# Mutating an antibody Fv against a Rhodothermus PAS domain protein

Target, from a Rhodothermus PAS domain S-box-containing protein: MRPLSALCSEPVSLVVDREGVIRSVSPGHMGWLRAGRHRLLGHPWWELIHPNDRQQVVQRVRSMQRGQEKPEGWRVRVRSGSGTWRWIQMTAKRQPGGFIRLSLNQMNVAG

Starting antibody Fv: VH: EVQLVQSGAEVKKPGSSVKVSCKASGYSLQFSIMHWVRQAPGQGLEWIGYIIAVLDYTKYAQKFQGRVTLTSDKSTSTAYMELSSLRSEDTAVYYCARGGPYPSGLAVWGQGTTVTVSS VL: DIQMTQSPSSLSASVGDRVTITCRASEHISSFLSWYQQKPGKVPKLLIYNAKYLVEGVPSRFSGSGSGTDFTLTISSLQPEDVATYYCQHSYKTPATFGQGTRLEIK

Predicted structure:
Amino acid sequence: MRPLSALCSEPVSLVVDREGVIRSVSPGHMGWLRAGRHRLLGHPWWELIHPNDRQQVVQRVRSMQRGQEKPEGWRVRVRSGSGTWRWIQMTAKRQPGGFIRLSLNQMNVAG
Amino acid sequence: EVQLVQSGAEVKKPGSSVKVSCKASGYSLQFSIMHWVRQAPGQGLEWIGYIIAVLDYTKYAQKFQGRVTLTSDKSTSTAYMELSSLRSEDTAVYYCARGGPYPSGLAVWGQGTTVTVSS
Amino acid sequence: DIQMTQSPSSLSASVGDRVTITCRASEHISSFLSWYQQKPGKVPKLLIYNAKYLVEGVPSRFSGSGSGTDFTLTISSLQPEDVATYYCQHSYKTPATFGQGTRLEIK
């Protein structure tokens, strides 16, 4: 049984294809995202990302797809369910067939 | 609001080329997937291809390979479709379209550009 | 390429009738299917995304169902303004092909 705080911070996992289109979204509670799973499927993953963070994070994922970047986490802003931007720790891992798994972990509140 | 405004109607001769523009407002062209679709008179919708500007990536239906080129210009927020070696069966209304706010559907359409190919 | 076959190609129905249009994909496309309405002289309008989810502002008499290869658009009670051609389209992979269309008319 998960504690209530863990449910609020449960990570979101997206599987995206080579064109960046979201093909799978992890099950579970999605309350901090803008929309439920059905609104994410078929969408380019970078549209979740704050416009000012998009170029950098897309370049990092592309570098990892080409084997040029170490798989480190990085901080990006993601649109929340309330429509506000939230800092998220994102990591990426290559999958078979040129797919990428993106993990979006809610960061602890500073302090 | 998100809008797509296309260039005006064109009349072309067989063997020539046409370049249709699609100006986007209310969102970033760089980070969108822009689709092109056509509809010949009295016919159904036919997917031509798409461009993903941030990935510098295009994909075309096989029928159009070698004749179509999709490009975009970030500075003017404009996408382009160029179709070469025109034939009479290319007479159609050409649309640009994109998703959002609905991820798997083409929710925003340009008004269409009529291209007529006749001698 | 995935082919999308709509059935029927055309139909006539009376106001108030329940109307059903089907779309069959030649390969499994999960739920990556959209439905469009196109009235004469107008641009296509997205009605349904991801097989069954209604676009905001579309009347609730429209609904979609299905997954895999067989999909259905239903109009629970046909209205005069629903006269249009309806298209399905998959977005499972490229090319993102459309069905051939279903022309709906009022008797």

The site combines a strand (Val21 to Arg23), loops (Arg18, Glu19 and Leu41 to Pro44) and helical residues, including Arg37, His38, Trp46, Val58 and Arg62. Target residues have no prefix, while H: and L: mark the antibody's heavy and light chains, each numbered sequentially. All structures and binding changes here are computed predictions, unconfirmed by experiment.

1. What does L:Asn50Leu do in CDR-L2? The predicted effect is positive. Asparagine hydrogen-bonds to the backbone of His38 and Leu41, whereas leucine rests against both residues. Nonpolar contact seems worth more here, even though H:Pro103 loses contact with Arg39 and His43. This candidate becomes the running best.

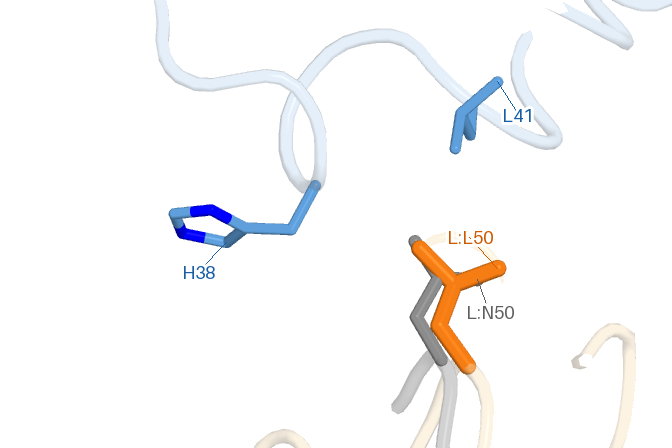
L:Asn50Leu beside His38 and Leu41, with the old side chain gray, the new one orange and target residues blue. Only one of the repeated predictions is pictured each time, with dashes for its possible hydrogen bonds; the discussion ignores those that don't recur across predictions.

2. How does L:Tyr53Thr/L:Ser91Trp fare? Its predicted effect is strongly negative, and the running best stands. In CDR-L2, threonine hardly reaches His38, which the tyrosine ring covered. In CDR-L3, tryptophan keeps the backbone hydrogen bond to Arg23 and adds contact with Gly42. Lost aromatic contact, added bulk or both could be responsible.

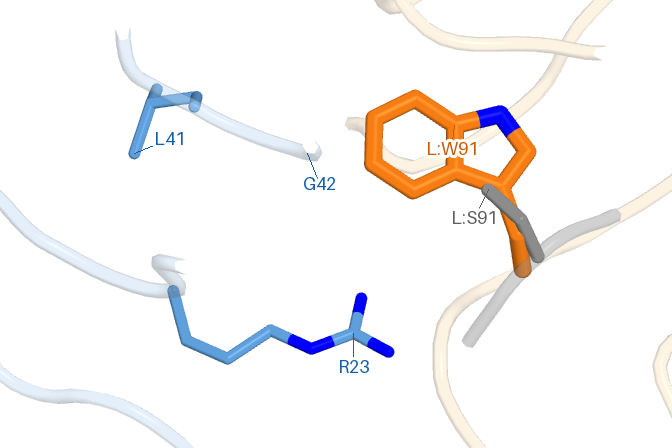
L:Ser91Trp with Arg23, Leu41 and Gly42.

3. What about L:Leu50Val? The prediction is strongly negative. Valine is also hydrophobic, but it is shorter and branches next to the backbone, and it only grazes His38 and Leu41. Reach apparently matters along with hydrophobicity, and leucine stays.

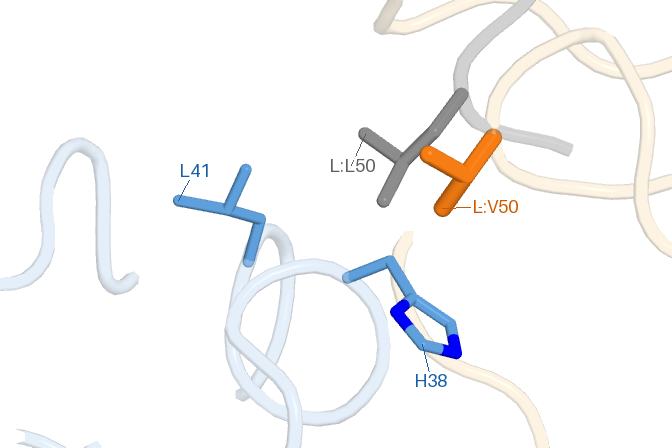
L:Leu50Val next to His38 and Leu41.

4. What follows from H:Val54Ala/L:Tyr49Phe? A negative effect is predicted, so both are dropped. In CDR-H2, alanine gives up valine's contacts with Trp46 and Val58 and merely brushes Gln55, while H:Ile52 and H:Leu55 lose touch with Glu19. In the light framework, phenylalanine meets His38 less closely than tyrosine does. Looser packing at either place may contribute.

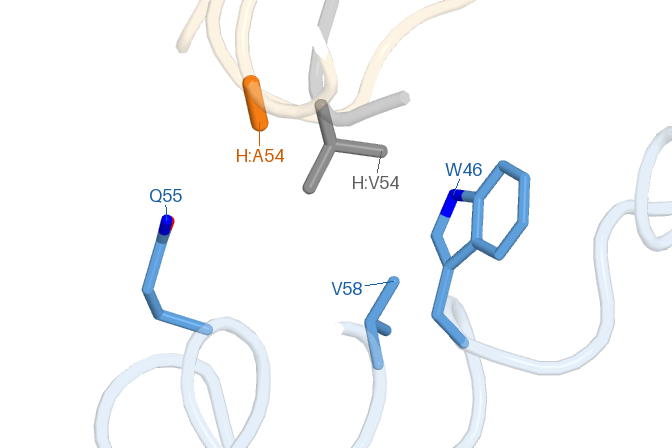
H:Val54Ala with Trp46, Gln55 and Val58.

5. How does H:Tyr57Lys/L:Leu50Asn compare with the running best? The predicted effect is about neutral, and neither mutation is kept. In CDR-H2, tyrosine lies against Glu19 and hydrogen-bonds to it; lysine instead forms a salt bridge with Glu19 and bonds to the Arg18 backbone. Asparagine restores its bonds to the His38 and Leu41 backbone. Since that reverses an earlier gain, lysine may be compensating, but it is not tested alone.

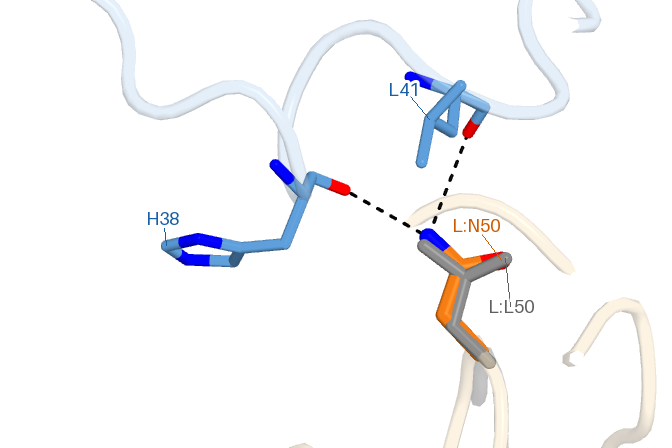
L:Leu50Asn beside His38 and Leu41.

6. What happens with H:Val54Pro? The effect on predicted binding is strongly negative. Proline retains contact with Trp46 but loses Val58, and a new contact between H:Ile33 and Trp46 does not make up for it. Proline also restricts the backbone and lacks an amide hydrogen, which may strain CDR-H2. Valine remains.

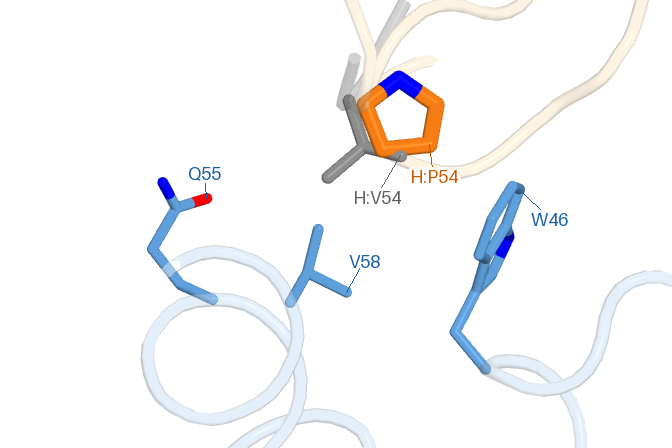
H:Val54Pro near Trp46, Gln55 and Val58.

7. What does H:Ser104His do in CDR-H3? It has a strongly negative predicted effect and is discarded. Serine sits against Gly42 and His43. Histidine stays on Gly42 and hydrogen-bonds to its backbone but leaves His43, and L:Leu50 loses contact with Leu41. Although H:Pro103 gains contacts, the larger ring probably crowds this part of the interface.

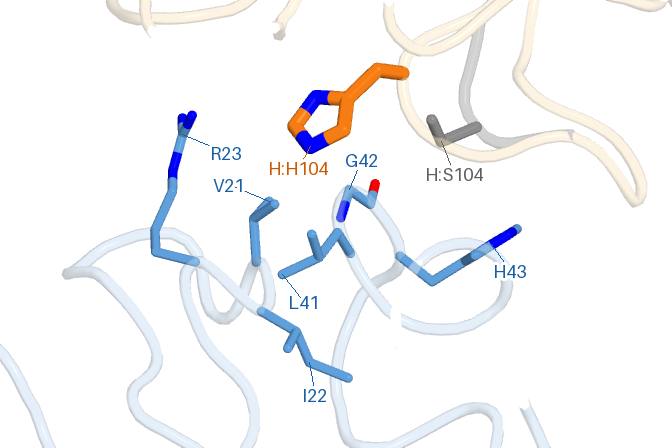
H:Ser104His with Val21 to Arg23 and Leu41 to His43.

8. How does L:Ser31Glu fare in CDR-L1? The prediction is positive. Serine has no steady target contact, while the longer, negatively charged glutamate forms a salt bridge with Arg37. The gain likely comes from adding a charge pair without sacrificing other contacts. It joins L:Asn50Leu in the running best.

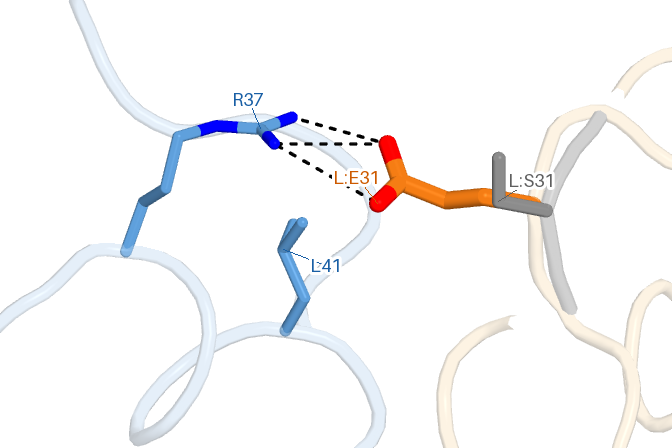
L:Ser31Glu with Arg37 and Leu41.

9. What comes of L:Tyr92Phe in CDR-L3? Essentially no change is predicted, so tyrosine stays. Both residues hydrogen-bond to Arg23 through their own backbone, which suggests that the side-chain hydroxyl contributes little.

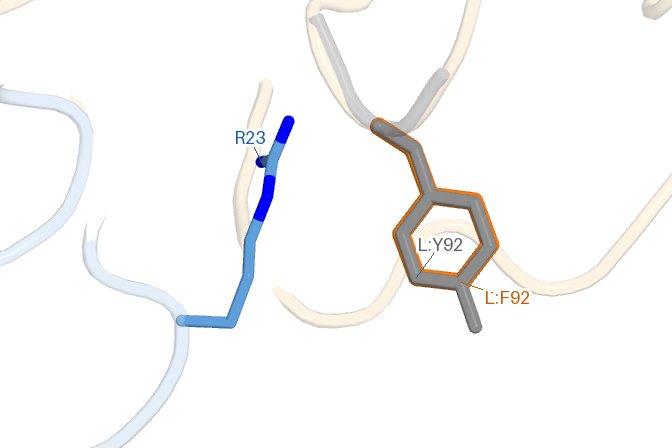
L:Tyr92Phe beside Arg23.

10. What is the effect of H:Leu55Asp in CDR-H2? It is predicted to be strongly negative, and leucine is retained. Leucine nestles among Glu19, Trp46 and Arg62, with a backbone hydrogen bond to Arg62. Aspartate exchanges this for salt bridges to Arg62 and Arg66, while H:Val54 loses Trp46 and H:Tyr57 loses Glu19. The charge pairs apparently cannot replace the hydrophobic cluster, and repulsion from Glu19 may add to the cost.

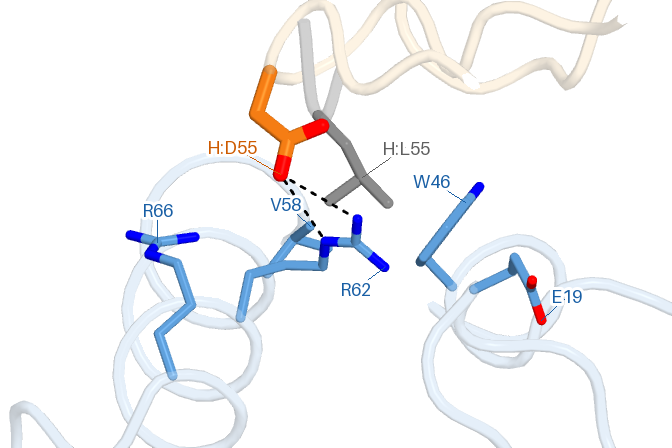
H:Leu55Asp among Glu19, Trp46, Val58, Arg62 and Arg66.

11. Where does H:Pro103Val/H:Ser104Ala lead? The predicted effect is roughly neutral, leaving the running best unchanged. Proline only skims His43, whereas valine bonds to it through its own backbone. Alanine keeps serine's contact with Gly42 but not with His43. The gain and loss may cancel, or both may be minor.

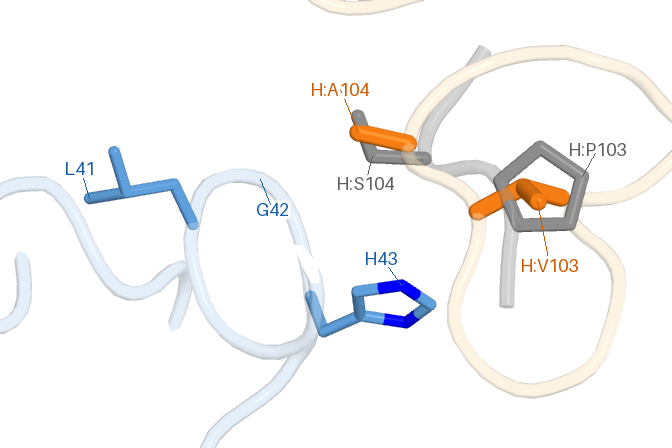
H:Pro103Val/H:Ser104Ala with Leu41, Gly42 and His43.

12. What about H:Arg98Gln in CDR-H3? Here the predicted effect is negative. Arginine forms a salt bridge with Glu47, while the shorter, uncharged glutamine finds no steady partner. The loop's contacts also shift: H:Pro103 takes over Gly42 and His43 from H:Ser104, and H:Tyr102 leaves Arg39. The lost charge pair is a plausible cause, and arginine is kept.

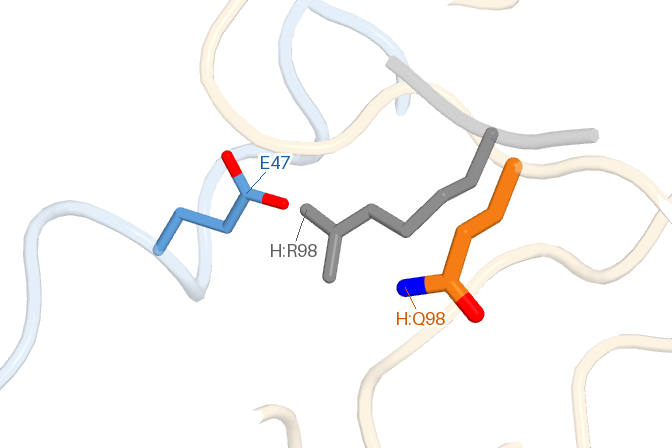
H:Arg98Gln beside Glu47.

13. How does L:Glu31Gln/L:Leu50Met perform? The prediction is strongly negative, and the candidate is set aside. Glutamine resembles glutamate in shape but lacks the charge, and the Arg37 salt bridge disappears. Methionine still meets Leu41 but loses leucine's contact with His38. Both earlier gains are disturbed, so the blame cannot be apportioned.

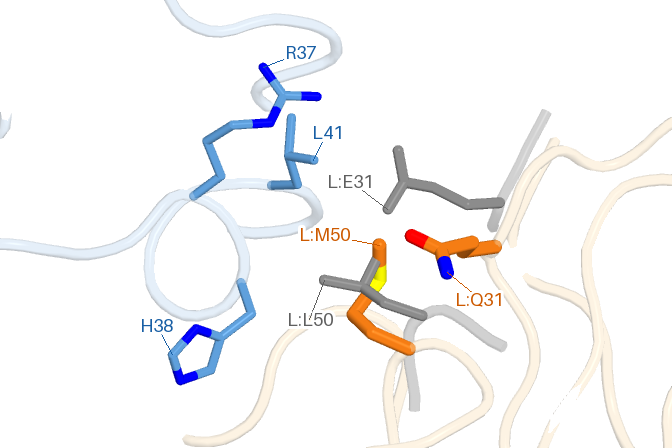
L:Glu31Gln/L:Leu50Met with Arg37, His38 and Leu41.

14. What does H:Ile33Val do in CDR-H1? Its predicted effect is negative. Isoleucine leans on the ring of Pro44, which valine, one carbon smaller, scarcely reaches. This contact appears to need the extra length, and isoleucine stays.

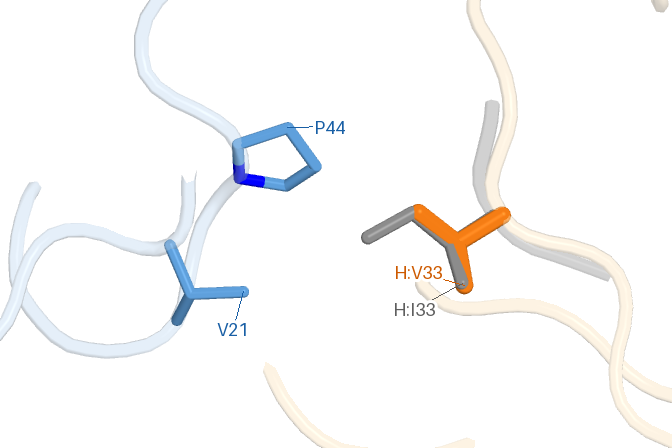
H:Ile33Val near Val21 and Pro44.

15. What results from H:Gly99Leu/H:Tyr102Gly in CDR-H3? A positive effect is predicted, and both mutations enter the running best. H:Leu99 lies against His43, where glycine had no steady contact. H:Gly102 gives up tyrosine's contact with Arg39 but keeps the backbone hydrogen bond to His43. H:Pro103 gains a backbone bond to His43, while H:Ser104 loses touch with it. New packing, a more flexible loop or both could explain the gain.

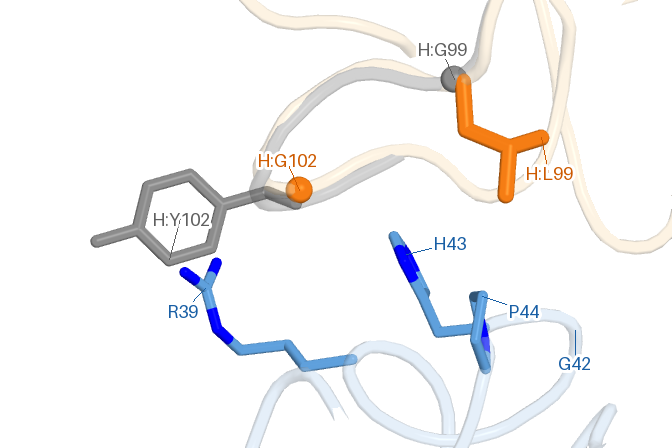
H:Gly99Leu/H:Tyr102Gly with Arg39, Gly42, His43 and Pro44.

16. How does L:Ser91Gly fare? The predicted effect is about neutral, and serine remains. The hydrogen bond to Arg23 comes from the antibody backbone and survives removal of the side chain, which probably explains the tolerance.

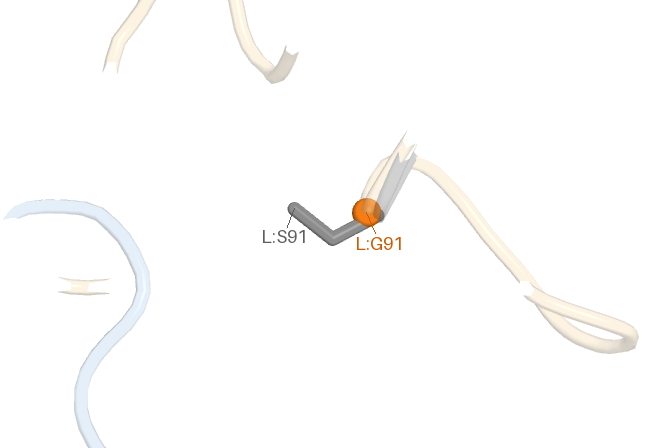
Close-up of L:Ser91Gly.

The overall best is candidate 15, carrying H:Gly99Leu/H:Tyr102Gly/L:Ser31Glu/L:Asn50Leu. Relative to the starting antibody, the combined predicted effect is strongly positive, and the interface is modelled with confidence.

Final sequence: VH: EVQLVQSGAEVKKPGSSVKVSCKASGYSLQFSIMHWVRQAPGQGLEWIGYIIAVLDYTKYAQKFQGRVTLTSDKSTSTAYMELSSLRSEDTAVYYCARLGPGPSGLAVWGQGTTVTVSS VL: DIQMTQSPSSLSASVGDRVTITCRASEHISEFLSWYQQKPGKVPKLLIYLAKYLVEGVPSRFSGSGSGTDFTLTISSLQPEDVATYYCQHSYKTPATFGQGTRLEIK

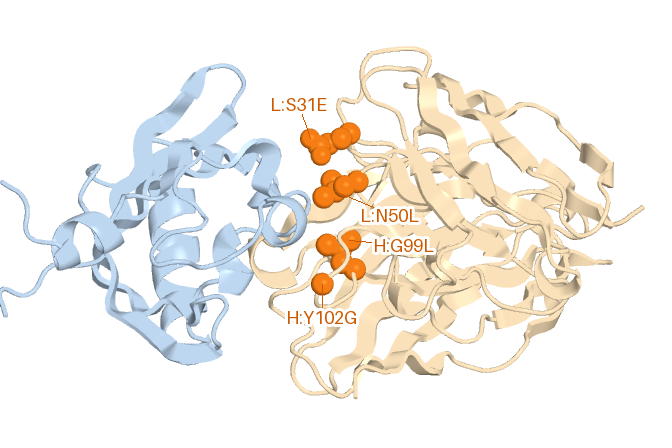
The final complex, with the target pale blue, the antibody pale orange and the mutated side chains as orange spheres.

What does this target want from a binder? The predictions favor hydrophobic side chains that fit closely: H:Val54 and H:Leu55 around Trp46, H:Ile33 on Pro44, and L:Leu50 across His38 and Leu41. H:Phe31 and H:Ile52 also meet Trp46, and L:Phe32 meets Arg23 and Leu41, though none is varied. L:Tyr49 and L:Tyr53 cover His38 and seem worth keeping, on the evidence of paired mutations only. Along Gly42 and His43, the favored arrangement is H:Leu99 together with H:Gly102, plus a small residue at H:104.

Among polar contacts, the predictions favor glutamate at L:31 facing Arg37, and H:Tyr57 supplies a partner for Glu19. Arginine is preferred to glutamine at H:98, although its Glu47 salt bridge is not among the final model's contacts. L:91 and L:92 hold Arg23 through their backbones and tolerate modest trimming.

The predictions argue against shortening the hydrophobic contacts, and against proline at H:54, aspartate at H:55 or histidine at H:104. A new salt bridge or hydrogen bond appears most useful when the surrounding packing survives.